# Nanobody variants against a putative monodehydroascorbate reductase

The target was a putative monodehydroascorbate reductase (NADH) from Fabaceae, possibly a single domain of it.

Target sequence: MEGQEYLKKSKVIKIDSKKSWEHYISYATNQSYPVVVHFSAFWCVPSIQMNPFFQELASNYQDVLFLTLDVDEVKEIASKMEIKAIPTFLFLNGGTLVDKIVGANPDEIRKRVDHFIQSTPS

Starting nanobody, numbered sequentially: EVQLVESGGGLVQPGRSLTLSCAASGFTLIGKLVGWYRQAPGKQRELVAAIWDSNIKYADSVKGRFTISRDNAKNSIYLQMNSLRPEDTALYYCAAIDADTGNVYWGQGTQVTVSS

In silico complex, binder last:
């Protein structure tokens, strides 16, 4: 039982600041954890509809760090990552962008998460 | 029975004002994302204004002219539309989203037509 539970890894983590972003990206980089980031906004219906799906992913893929953020709350991060549409999902390995999905497509996202984790530990 | 019912639309001249109302029944708006969206013929539905907790977002095209507000006691939201322009002509929808379940409730829409 012990040693299986990471604080916040079975749960989607809300990023509300540049400092929080840098903390979790640095943490994931140092631990070699894959990261999936949901770029959202509260006013975007398709983005908000993805929330329960993204929480389901976080519950099912405990070796992956799932982050969410609102592009209006953290505009600098959204700009740096060149987010032009929402929802957008970024896949990071060691802090490096390795894949990007634009749009609310749960089946495609799940397939890419599966592929991502099979590729990452090697 | 879950419903959102919009009211207050109509035909108005450019420069005039309208107030739209949206009343929820069968569920509470408290804790939900709520907002106004609009769709002109042949166009995609677009954001007008939305509230989540203490955050408010307006579309750039309506900033300074439109004001969204919420009355939790009446389980209602409102859209004050000032300085109306012909390009504001659309069917206006009220929406509520339960972010925990992903359920979206849409009203039937109220027509706003701005014409000379």
């Amino acid at each position: 039982m012990e040693g299986q539970e990471y604080l916040k890894k079975s749960k989607v983590i809300k990023i509300d600041s540049k400092k929080s972003w840098e903390h979790y990206i640095s943490y994931a980089t140092n631990q070699s954890y894959p990261v999936v980031v949901h770029f959202s906004a509260f006013w975007c219906v398709p983005s908000i509809q993805m929330n329960p799906f993204f929480q389901e992913l976080a519950s099912n893929y405990q070796d992956v760090l799932f982050l969410t953020l609102d592009v209006d709350e953290v505009k600098e991060i959204a700009s740096k990552m060149e987010i032009k549409a929402i929802p957008t999902f970024l896949f990071l390995n060691g802090g490096t962008l390795v894949d990007k999905i634009v749009g609310a497509n749960p089946d495609e996202i799940r397939k890419r998460v599966d592929h991502f984790i099979q590729s990452t530990p090697s | 029975e879950v419903q959102l019912v919009e009211s207050g639309g109509g035909l108005v001249q450019p420069g005039r004002s309208l107030t739209l109302s949206c009343a929820a029944s069968g569920f509470t708006l408290i804790g939900k994302l709520v907002g106004w969206y609009r769709q002109a013929p042949g166009k995609q539905r677009e954001l007008v204004a939305a509230i989540w907790d203490s955050n408010i977002k307006y579309a750039d095209s309506v900033k300074g002219r439109f004001t969204i507000s919420r009355d939790n006691a009446k389980n209602s939201i409102y859209l004050q539309m000032n300085s109306l322009r012909p390009e504001d002509t659309a069917l206006y929808y009220c929406a509520a989203i339960d972010a925990d379940t992903g359920n979206v409730y849409w009203g039937q829409g109220t027509q706003v037509t701005v014409s000379s």

All structures and binding effects described here were predicted by computation, not measured.

1. The nanobody substitutions N55I, I97V, A99L and G102M were expected to reduce affinity greatly against the starting design. N55 had rested on target F42 and I97 on target V45 and I48, while A99 and G102 only grazed the surface. The variant could not be placed reliably, leaving the cause unknown.

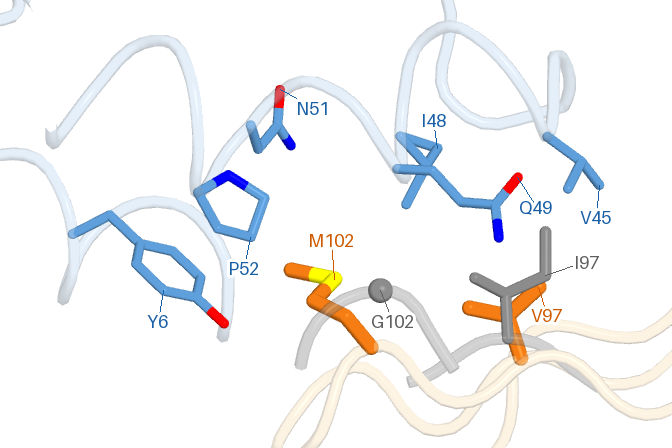
G102M and I97V with target Y6, V45, I48, Q49, N51 and P52; old side chains are gray, new ones orange and target residues blue. Only one of the repeated predictions is pictured each time, with dashes for its possible hydrogen bonds; only those that persist from model to model count as bonds in the text.

2. Pairing I51M with K57S lowered predicted affinity. In CDR2, serine kept the lysine's contacts with target F42 and W43 but lost its salt bridge to target D72. Position 51 stayed peripheral, making the missing charge the likelier cause.

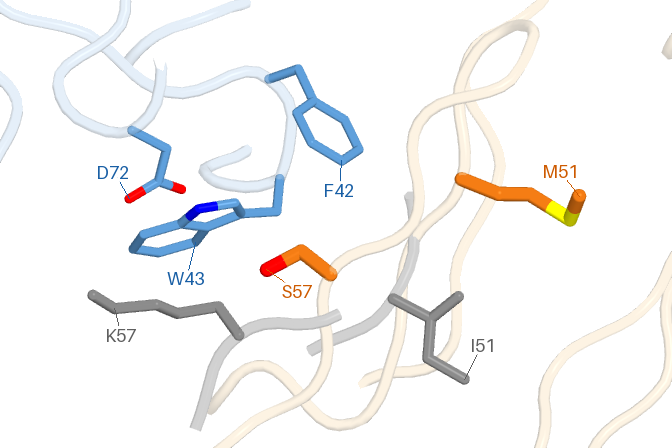
K57S and I51M with target F42, W43 and D72.

3. A large reduction in affinity was expected from A50G, I56Y and K57I. No dependable binding mode emerged. Glycine removed the methyl group that had met target W43, and isoleucine could not pair with target D72; either may have mattered.

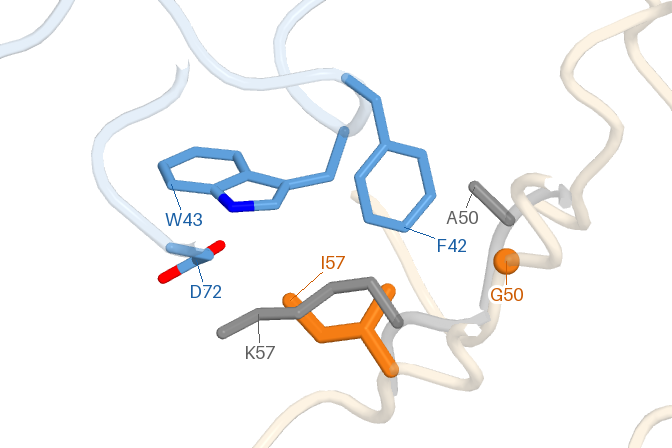
K57I and A50G beside target F42, W43 and D72.

4. W52Q, N55R, I97L and A99K were expected to enhance affinity, and this variant became the best design so far. R55 kept contact with target F42 and added salt bridges to target D70 and E73, while K99 gained a backbone hydrogen bond to target N51. Q52 and L97 retained their predecessors' partners. A positive charge plausibly suited the acidic patch, although no substitution was tested alone.

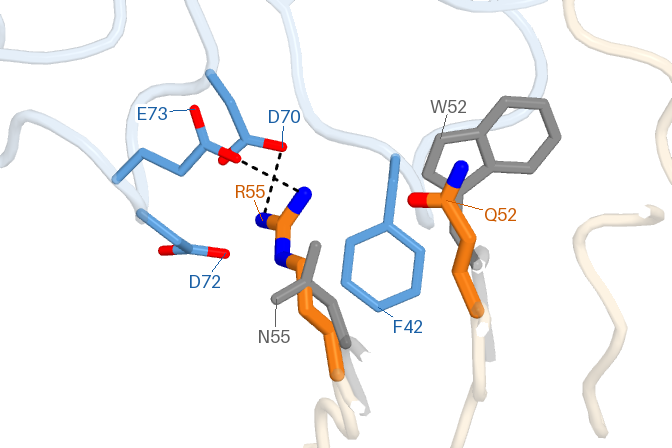
N55R and W52Q with target F42, D70, D72 and E73.

5. Made on variant 4, R55I, D98W, D100M and G102E sharply reduced expected affinity. The complex was too uncertain to interpret, but isoleucine could not maintain the salt bridges to target D70 and E73. The three replaced CDR3 residues had made only glancing contacts.

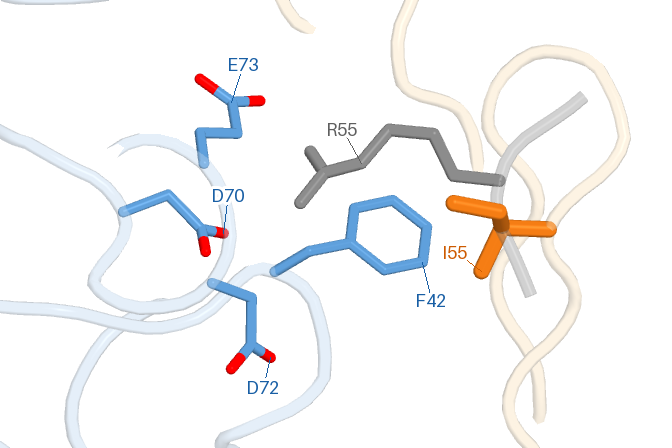
R55I near target F42, D70, D72 and E73.

6. With K57D, L97N and K99F, predicted affinity fell steeply. No reliable pose was found. Aspartate would put a negative charge beside target D72, and asparagine a polar group against hydrophobic target V45 and I48, both plausible penalties.

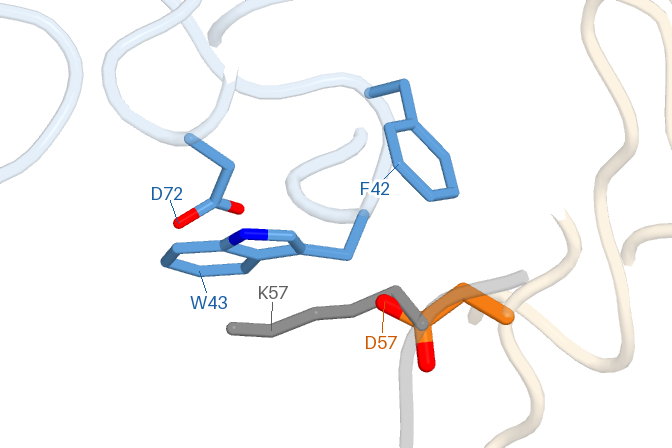
K57D with target F42, W43 and D72.

7. L97V, K99L and D100T were expected to reduce affinity. V97 still reached target V45 and I48, but L99 exchanged the hydrogen bond to target N51 for packing against target I48. Binder R55 also stopped packing against target E73. These losses may have outweighed the gains, which included binder L33 reaching target W43.

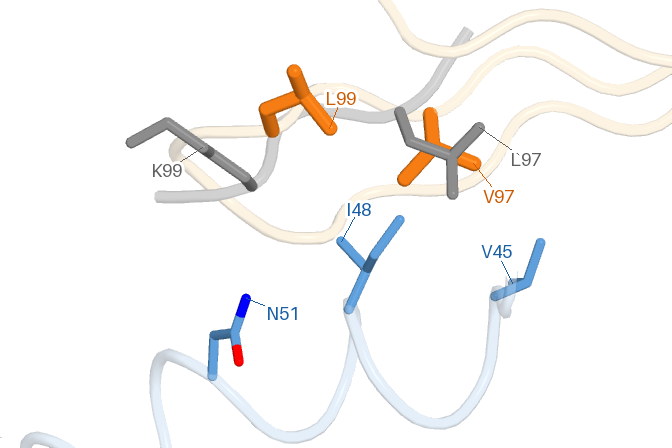
L97V and K99L with target V45, I48 and N51.

8. The combination of D98K, D100P and T101P gave a much lower expected affinity. These positions had hardly engaged the target, yet binder K99 lost its bond to target N51, and binder L97 and R55 lost packing against target V45 and E73, respectively. Adjacent prolines restrict a backbone and may have reshaped CDR3.

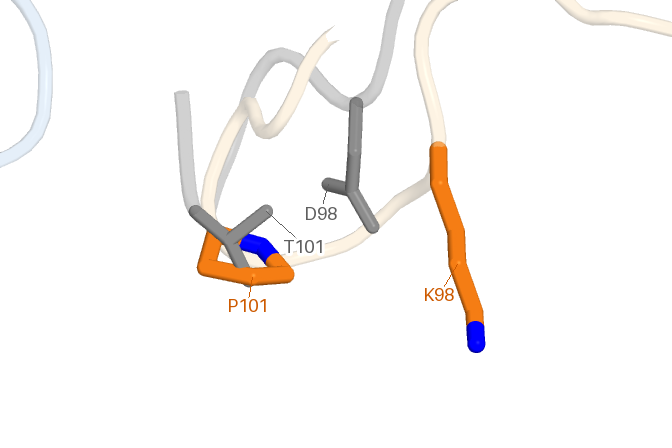
T101P and D98K, with no target residue near enough to draw.

9. Q52K, R55D, K99T and G102N were predicted to reduce affinity severely. The nanobody's placement was uncertain. Charge reversal at position 55 was a reasonable suspect, since aspartate would face target D70 and E73.

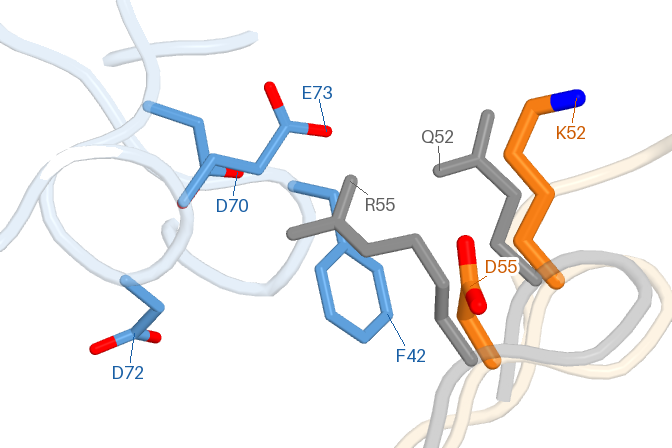
R55D and Q52K overlaid on the earlier pose, with target F42, D70, D72 and E73.

10. Introducing L33W, K57L and L97Y also brought a large drop in expected affinity. Leucine could not form the salt bridge to target D72, and the new aromatic rings might have crowded target F42, V45 and I48. Without a trustworthy complex, this remained conjecture.

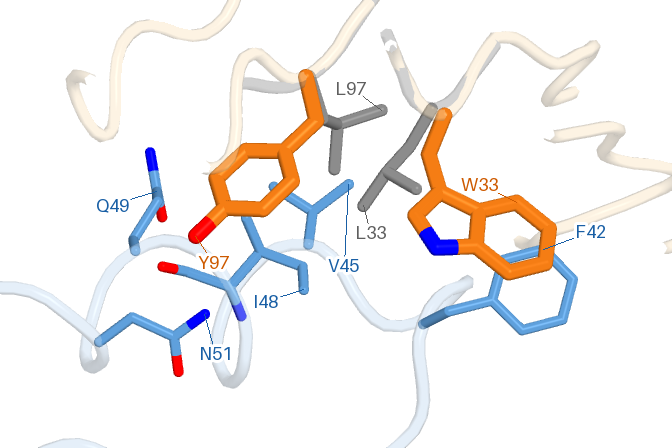
L97Y and L33W overlaid on the earlier pose, with target F42, V45, I48, Q49 and N51.

11. For A50V, R55L, L97K and G102I, the prediction was greatly reduced affinity. No clear binding geometry emerged. Removing the arginine that paired with target D70 and E73 could have contributed, as could placing a charge against target V45 and I48.

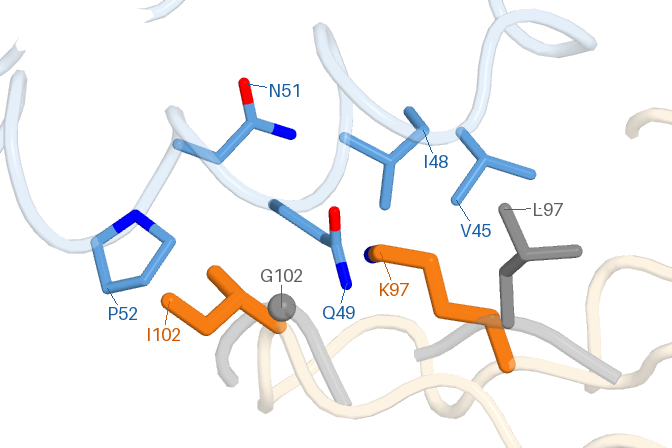
G102I and L97K overlaid on the earlier pose, with target V45, I48, Q49, N51 and P52.

12. L33F, I56Y, K99Y and D100T together were expected to reduce affinity. F33 and Y99 both gained packing against target I48, while their respective contacts with target F42 and N51 survived. The contacts therefore did not explain the decline.

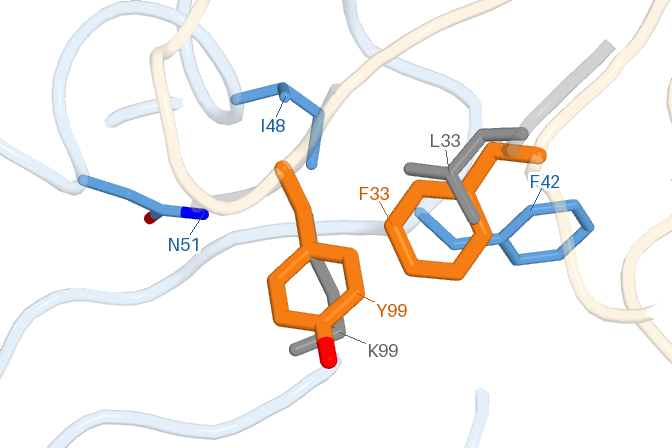
K99Y and L33F with target F42, I48 and N51.

13. Predicted affinity declined with Q52K, K99S, G102N and N103L. N102 settled against target P52 and binder L33 reached target W43, but S99 lost the hydrogen bond to target N51. Binder R55 and L97 also lost packing against target E73 and V45, respectively, suggesting an unfavorable trade.

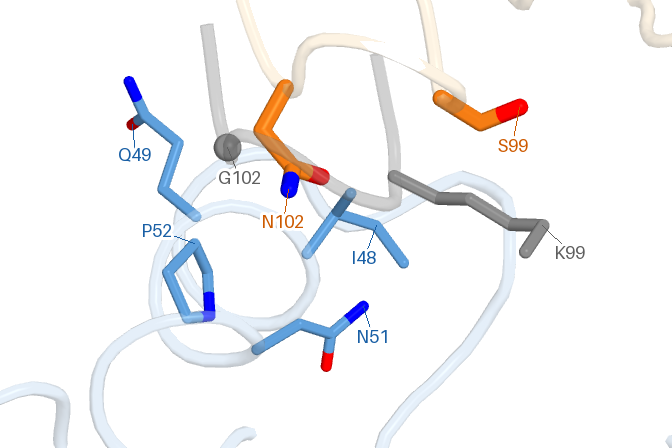
G102N and K99S with target I48, Q49, N51 and P52.

14. L97G and N103D were expected to enhance affinity over variant 4, and both were carried into a new best design so far. Glycine gave up leucine's packing against target V45 and I48, merely brushing the latter, and position 103 had no stable partner before or after. The gain had no evident explanation in these contacts.

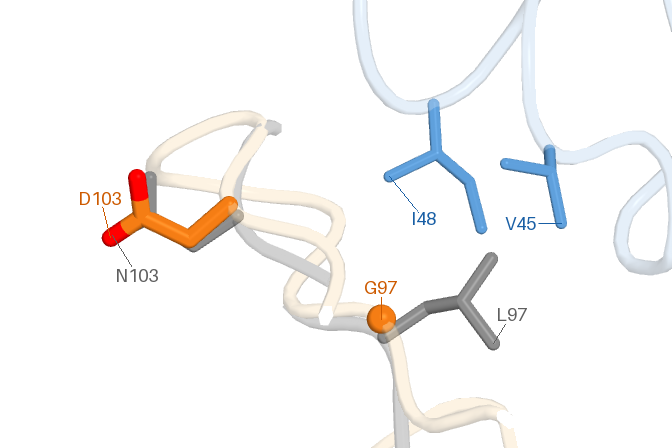
L97G and N103D with target V45 and I48.

15. Adding I51F and G97W to variant 14 strongly reduced predicted affinity. W97 lay against target I48, but binder L33 lost its own contact there, and binder K57 packed less closely with target D72. Binder R55 moved away from the like charge of target K14, which ordinarily would help. Extra bulk at either substituted position may have disturbed the fit.

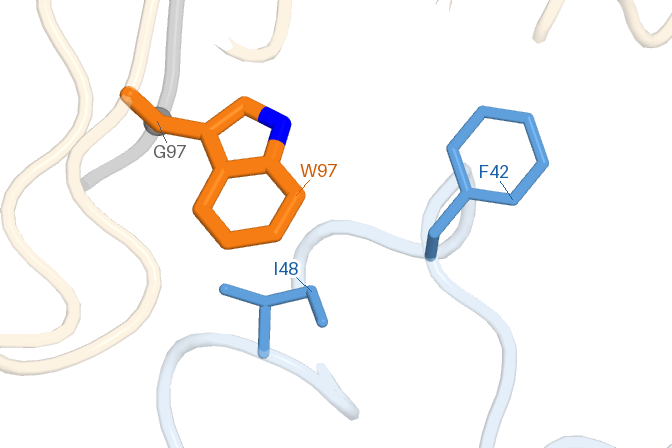
G97W with target F42 and I48.

16. Q52F, K57Y and V104Y were expected to reduce affinity by a wide margin. No credible complex was obtained. Y57 lacked the charge to pair with target D72, and Y104 may have been too large where valine had met target V45 and Q49.

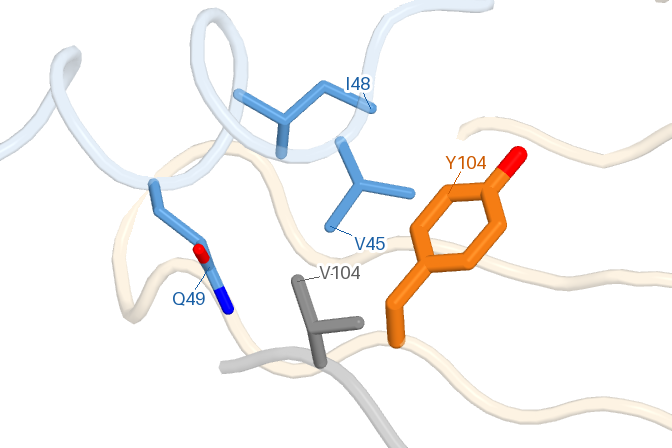
V104Y with target V45, I48 and Q49.

17. With L33S, G97L and D103L, expected affinity was enhanced, making this the best design so far. S33 gave up leucine's contacts with target W43 and I48 but stayed against target F42 and hydrogen-bonded to its backbone. L97 covered target W43, V45 and I48, while L103 had no steady partner. The smaller residue at 33 may have complemented the restored leucine at 97, though their effects were not separated.

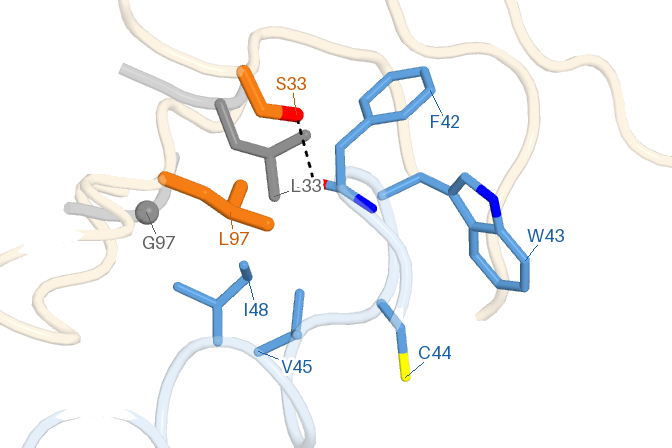
L33S and G97L with target F42, W43, C44, V45 and I48.

18. Applied to variant 17, S33P, K99S and G102N were expected to reduce affinity greatly. Proline, which has no hydrogen-bond donor, lost the bond to target F42, and S99 lost the one to target N51. Binder L97 also left target W43. New packing of N102 against target P52 and of binder A50 against target F42 apparently did not compensate.

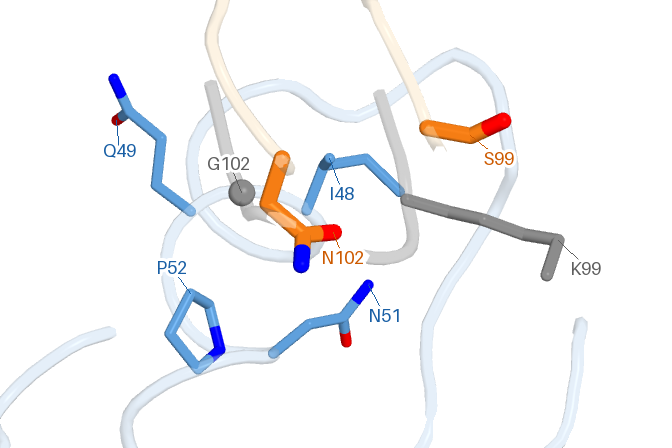
G102N and K99S beside target I48, Q49, N51 and P52.

Variant 17 was the best overall, with a confidently modelled interface and much higher expected affinity than the start. It carried L33S, W52Q, N55R, I97L, A99K and N103L.

Final sequence: EVQLVESGGGLVQPGRSLTLSCAASGFTLIGKSVGWYRQAPGKQRELVAAIQDSRIKYADSVKGRFTISRDNAKNSIYLQMNSLRPEDTALYYCAALDKDTGLVYWGQGTQVTVSS

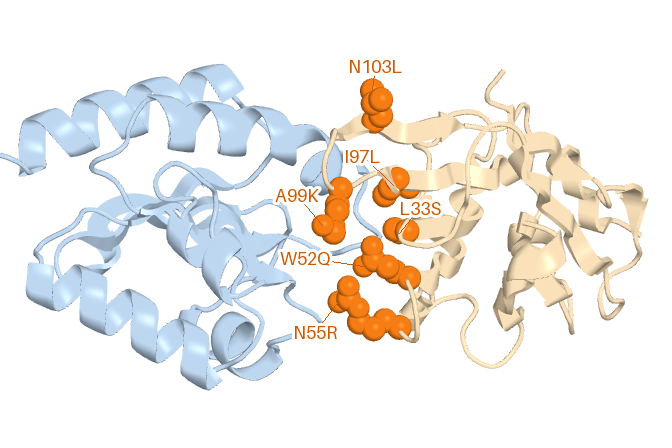
The final complex, with the target pale blue, the binder pale orange and side chains that differ from the start as orange spheres.

The predictions favored hydrophobic cover over target W43, V45 and I48, supplied by binder L47, A50, L97, V104 and W106. Binder S33 and Y37 added hydrogen bonds to the backbone of target F42 and W43, respectively, and binder Q52 lay against target F42. Framework residues Y37, L47 and W106 were never varied, so their value was inferred from contacts alone.

The clearest preference was for positive side chains facing the acidic loop: binder R55 opposite target D70 and E73, and binder K57 opposite target D72. Every variant that replaced either fared worse. So did those replacing binder K99, even when its backbone hydrogen bond to target N51 survived.

On the binder, the predictions disfavored prolines at 33, 100 and 101, larger replacements for G102, and aromatic, polar or charged residues at 97, where leucine and glycine each appeared in improved designs. Because substitutions always came in groups, these preferences were patterns across variants rather than isolated effects.